Engineer: The target is a phosphohydrolase from Eubacteriales, possibly a single domain of it.

Target sequence: MSPLNDPREALRRALQYDAGDPKRIQHLIMVYAFAEMIADGEHLPDAQRRVLLTAAALHDIGIHNAQLHYGSSAGKYQELEGPPVVCQLLADWPKDFVEEVCDLVARHHTYTGVDRLTLRILIEADFLVNAYEEGLSEEAVQAGREKLFTTATGKRLLQMLYAV

Starting minibinder: MKSAEEELDEAFEQLGKLFERLEKLMEKKEATKDGEEKEKLKEEIKNARKSIEETMRRIVRLGMKILQ

Analyst: All structures and effects here are model predictions, untested by experiment.

Engineer: The first step is F19Y/M26F, in the binder's first helix. F19 sits among target F34, M37, L157, M160 and L161, and binder M26 touches target M160. What happens?

Analyst: Computed binding goes down, so the start remains the running best. The variant has no reliable placement, which leaves its contacts unknown. Tyrosine may bury a hydroxyl in a greasy patch, though the rigid ring at 26 could also be responsible.

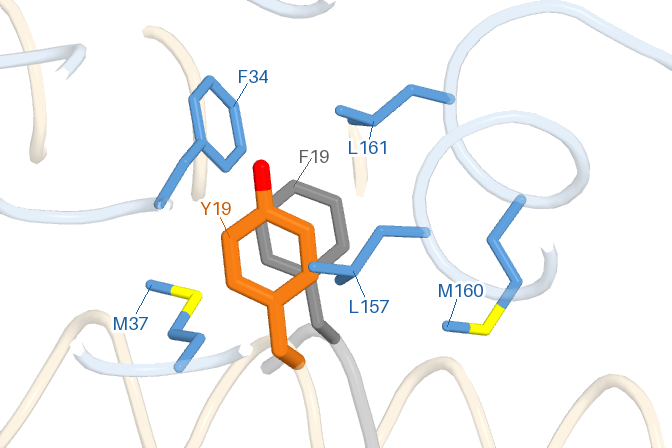
Binder F19Y beside target F34, M37, L157, M160 and L161, with the old side chain gray, the new one orange and target residues blue. Throughout, dashed lines are the polar contacts of just the one model drawn; the description keeps to bonds found in a majority of the models.

Engineer: What about L8I/L67F? Binder L8 touches target I29, while L67, in the binder's second helix, lies against target L15, Q16 and A19.

Analyst: The pair ranks lower and is dropped. Its pose is uncertain, but both positions stay hydrophobic, so I suspect shape: isoleucine branches close to the backbone, and phenylalanine needs more room.

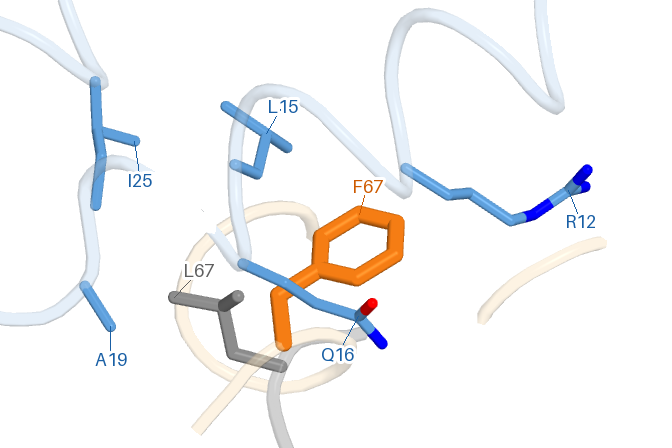
Binder L67F near target R12, L15, Q16, A19 and I25.

Engineer: E20Q changes a first-helix residue that has no consistent contact with the target. Does it matter?

Analyst: The ranking is about the same, and the mutation is not kept. Q20 also finds no lasting partner, which probably explains why the charge is dispensable. Elsewhere, binder I66 picks up target L15, and binder M56 loses target Y132.

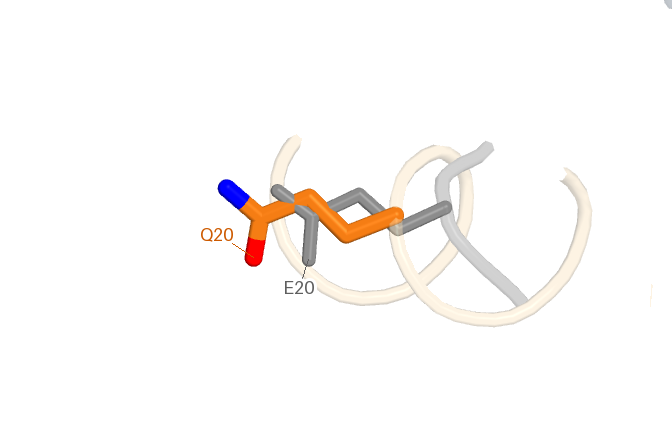
Binder E20Q, with no target residue close enough to draw.

Engineer: Binder E27 also lacks a regular partner on the target. How does E27D do?

Analyst: Computed binding is essentially unchanged, so the start stays. The shorter D27 forms a salt bridge with target R156. That may add little because binder E23 already pairs with the same arginine.

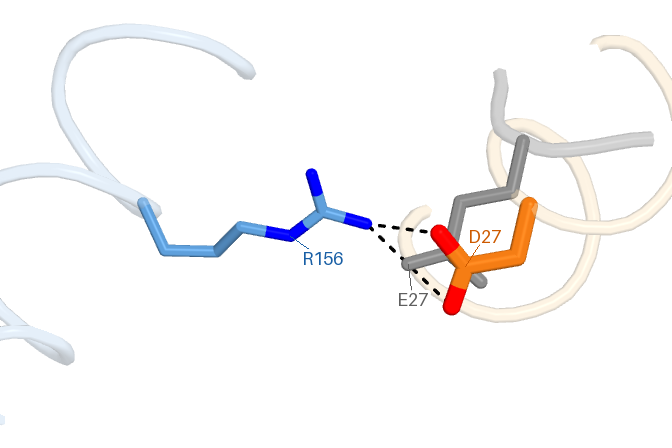
Binder E27D next to target R156.

Engineer: F19M/M26V replaces the binder's ring in the hydrophobic patch around target F34 and L157, and its methionine beside target M160. What is the result?

Analyst: It is predicted to weaken binding and is set aside. No dependable pose emerges. A flexible methionine may fill the patch less fully than a ring, and valine may be too short to reach target M160.

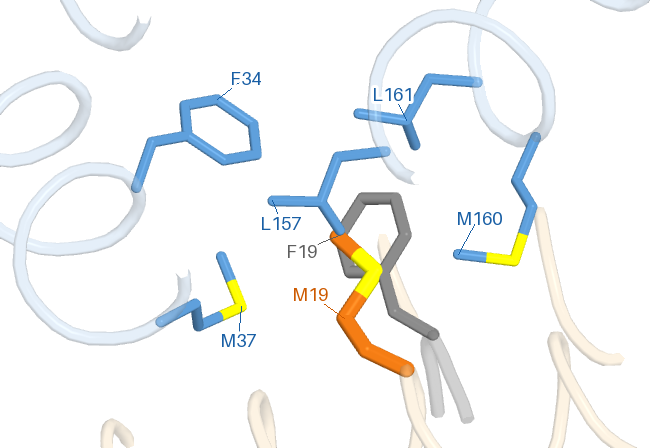
Binder F19M among target F34, M37, L157, M160 and L161.

Engineer: Next is F12H/E53D/M56F. Binder F12 contacts target R8, L11, I29, Y32 and A33. Binder E53 grazes target Y132, and binder M56 meets target M30 and Y132.

Analyst: This ranks lower than the start, with no trustworthy structure. Histidine is smaller and more polar than phenylalanine and could cover that largely nonpolar surface poorly, but the three mutations cannot be separated.

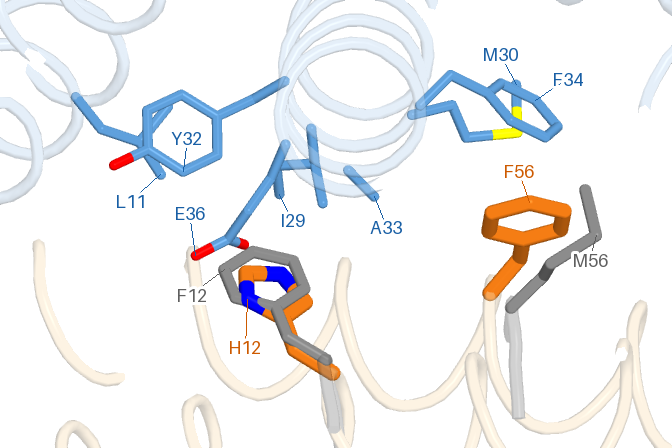
Binder F12H/M56F with target L11, I29, M30, Y32, A33 and F34.

Engineer: And F12Y/F19V/E23Y? Both binder phenylalanines lie on hydrophobic patches, and binder E23 forms a salt bridge with target R156 while touching target M160.

Analyst: Computed binding drops, and nothing carries forward. The new contacts are unresolved. Plausible costs include a gap left by valine at 19, a lost charge pair at 23 and an extra hydroxyl to accommodate at 12.

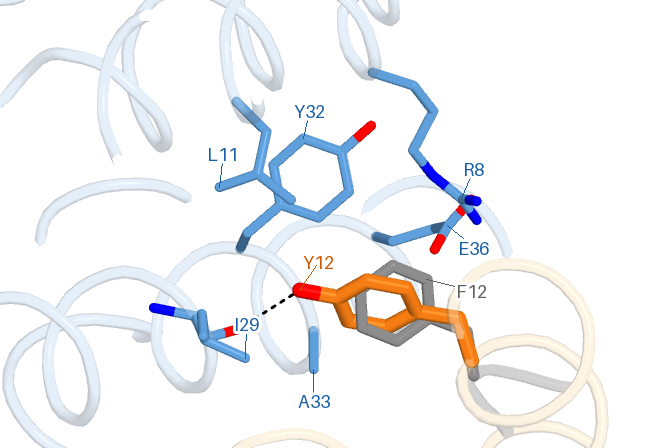
Binder F12Y beside target R8, L11, I29, Y32 and A33.

Engineer: In L8V/G16L, binder L8 starts against target I29, and binder G16 only brushes target M37. How does that fare?

Analyst: The combination is predicted to diminish binding, so it is discarded. Without a settled pose, I can only suggest that valine gives up reach at 8, or that leucine is too bulky for the space at 16.

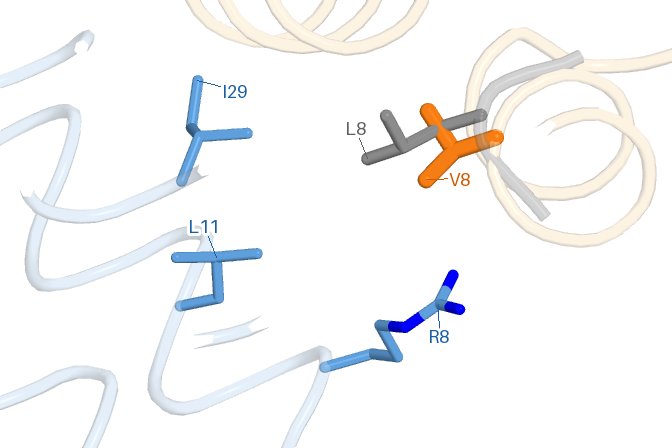
Binder L8V near target R8, L11 and I29.

Engineer: What does L15V/M26E do? Binder L15 rests on target M37, and binder M26 on target M160.

Analyst: It ranks below the start, and its position on the target is unclear. Valine is shorter and less comfortable in a helix than leucine, while glutamate would bring charge to a nonpolar contact. Either could hurt.

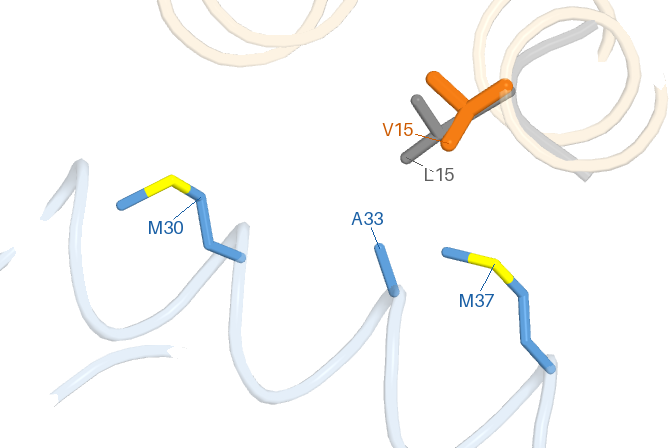
Binder L15V with target M30, A33 and M37.

Engineer: Then comes D9E/L22R/E23D. Binder D9 and E23 pair with target R8 and R156, respectively, and binder L22 and E23 both touch target M160.

Analyst: Computed binding falls, leaving the start in place. The binder cannot be placed with confidence. The acids keep their charge but change length, which may misalign the salt bridges, and arginine may be a poor substitute for leucine against methionine.

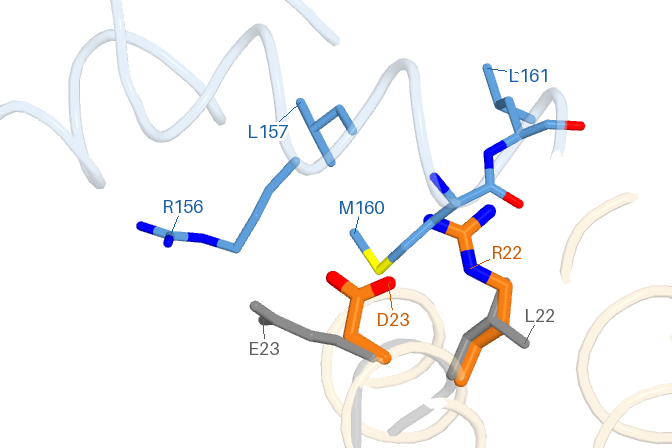
Binder L22R/E23D, overlaid on the earlier design's pose, near target R156, L157, M160 and L161.

Engineer: M56Q/M64Y lies in the second helix. Binder M56 contacts target M30 and Y132, and binder M64 contacts target I25. What is the prediction?

Analyst: Computed binding goes up, and this becomes the running best. Q56 retains target M30, while Y64 lies against target P22 and I25 and hydrogen-bonds to the backbone of P22. Binder I66 also gains target L15. The tyrosine's broader coverage is a plausible cause, though neither mutation appears alone.

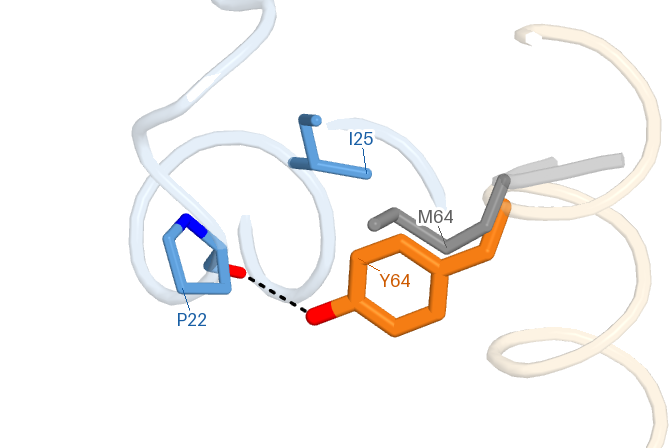
Binder M64Y beside target P22 and I25.

Engineer: On that design, what about D9I/R49E? Binder D9 pairs with target R8, and binder R49 hydrogen-bonds to the backbone of target M160.

Analyst: It ranks far lower and is rejected. There is no reliable geometry to inspect, but isoleucine cannot form a salt bridge, and glutamate cannot donate a hydrogen bond to a backbone carbonyl. Both polar links are probably lost.

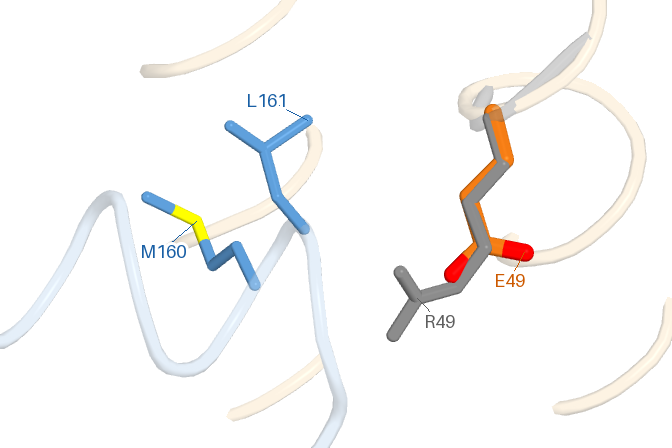
Binder R49E, overlaid on the earlier design's pose, near target M160 and L161.

Engineer: F19R/E23A changes the binder's ring in the patch around target F34, along with the glutamate paired with target R156. How does it compare?

Analyst: It is predicted to weaken binding sharply, so the running best holds. No convincing pose is found. Arginine would put charge among hydrophobic side chains and near target R156, just as alanine removes a balancing acid, which could explain the decline.

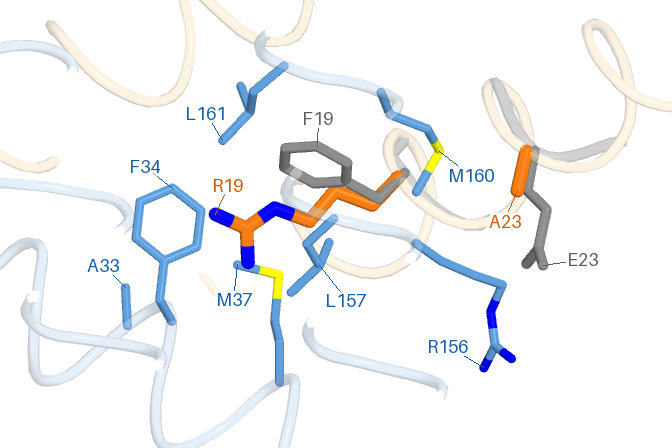
Binder F19R/E23A, overlaid on the earlier design's pose, with target F34, M37, R156, L157, M160 and L161.

Engineer: Next, L8N/R49K/Q56D. Those binder residues meet target I29, the backbone of M160, and M30, in that order.

Analyst: Computed binding goes down steeply, and none of the three is kept. The arrangement is uncertain. Asparagine and aspartate are short, polar and poor helix formers, so they may suit these nonpolar partners badly, and lysine may miss arginine's hydrogen bond.

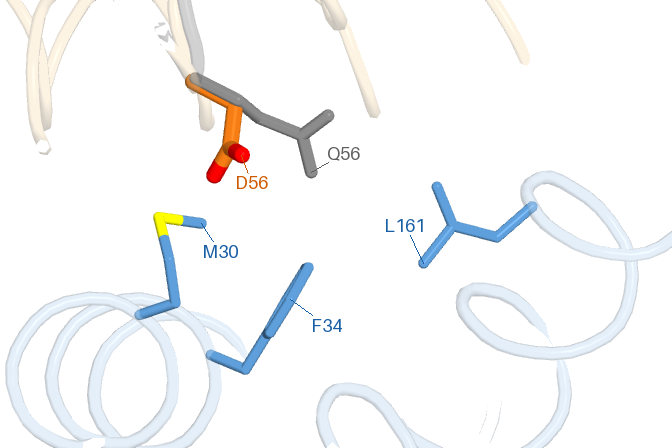
Binder Q56D, overlaid on the earlier design's pose, near target M30, F34 and L161.

Engineer: And L8H/F12D? In the running best, binder L8 touches target I29, and binder F12 touches target R8, Y32 and A33.

Analyst: That variant ranks far below the running best and is dropped. Its contacts cannot be assigned. Trading a large ring for a small acid probably strips away hydrophobic coverage, and histidine at 8 may add to the loss.

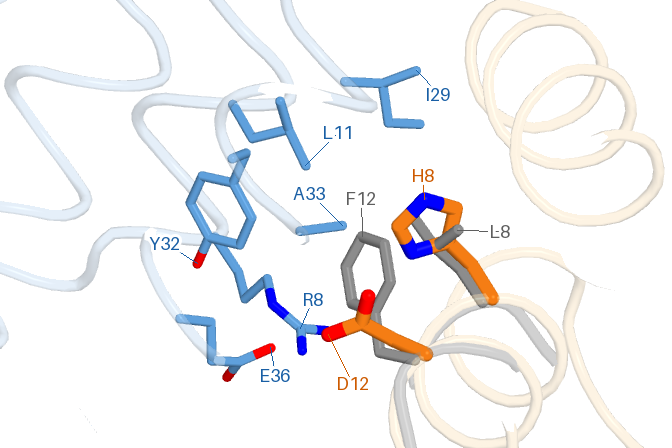
Binder L8H/F12D, overlaid on the earlier design's pose, with target R8, L11, I29, Y32 and A33.

Engineer: F12Y/L22M/E23D alters that same ring, the binder leucine on target M160 and the binder glutamate paired with target R156. What follows?

Analyst: These mutations are predicted to diminish binding, conservative though they are, and the running best stands. With the pose in doubt, the cause is open: the added hydroxyl, the more flexible methionine or the shorter acid might each disturb a close fit.

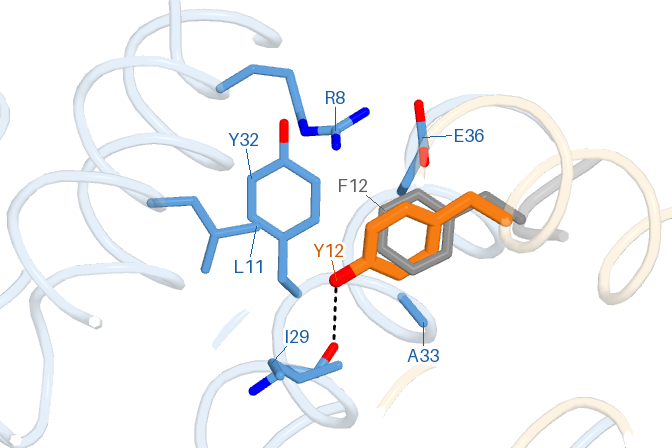
Binder F12Y among target R8, L11, I29, Y32, A33 and E36.

Engineer: What about G16A alone? That first-helix glycine makes only glancing contact with target M37.

Analyst: It is predicted to boost binding greatly and joins the running best. A16 now rests against target M37. Its methyl group probably fills a small gap, and alanine also favors a helix more than glycine does. Leucine here may have been too large, although L8V clouds that comparison.

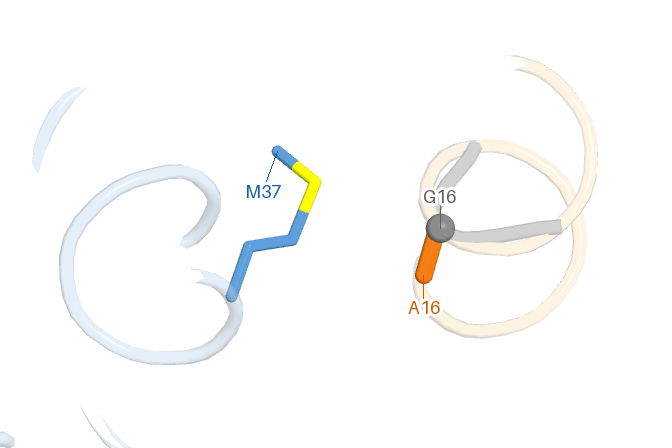
Binder G16A next to target M37.

Engineer: How does E27D/G63A/L67A do on top of that? Binder E27 has no stable partner, binder G63 skims target L15 and I29, and binder L67 contacts target L15, Q16 and A19.

Analyst: Computed binding rises sharply, and all three are kept. D27 forms a salt bridge with target R156, A63 settles against target L15 and I29, and A67 retains only target L15. Target I29 also regains binder F12 and loses binder L8. E27D alone made little difference earlier, so I suspect the second-helix changes, perhaps another gap filled and helix steadied at 63, but neither is isolated.

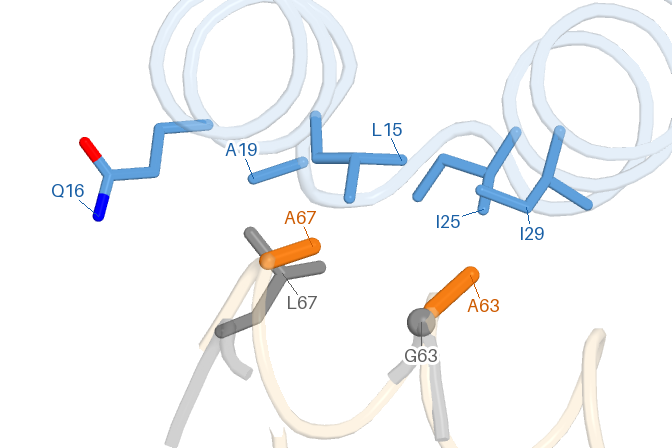
Binder G63A/L67A with target L15, Q16, A19, I25 and I29.

Engineer: Which design is best overall?

Analyst: The one carrying G16A/E27D/M56Q/G63A/M64Y/L67A. It ranks far higher than the start, and its interface is predicted with confidence. Binder Y64 still contacts target P22 and I25, though its hydrogen bond no longer appears.

Final sequence: MKSAEEELDEAFEQLAKLFERLEKLMDKKEATKDGEEKEKLKEEIKNARKSIEETQRRIVRLAYKIAQ

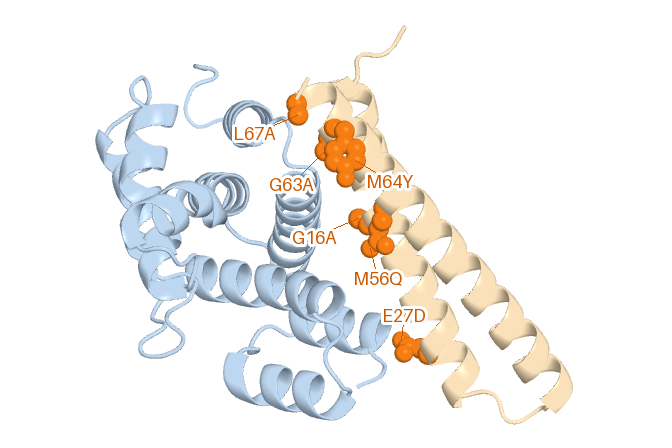
The whole final complex, with the target pale blue, the binder pale orange and side chains that differ from the start as orange spheres.

Engineer: So what does this target want from a binder?

Analyst: The predictions favor a closely fitted hydrophobic face across two helices. On the first, that means phenylalanine at 12 against target I29, Y32 and A33, and at 19 in the patch around target F34 and L157. Binder L15, L22 and M26 cover target M37 and M160. On the second, binder Q56, I59, V60 and Y64 line the target helix from P22 to M30, while binder I66 and A67 meet target L15. Alanine is favored where glycine faced the target, clearly at 16 and possibly at 63.

Around that face, the favored design pairs binder E5 with target R12, binder D9 with target R8, and binder E23 and D27 with target R156, and keeps binder R49 on the backbone of target M160.

The predictions disfavor charge at hydrophobic contacts, replacing either phenylalanine, shortening binder L8 or L15 to valine, and disturbing the polar links at 9, 23 and 49. Those warnings all come from combined mutations, so each position's share remains uncertain.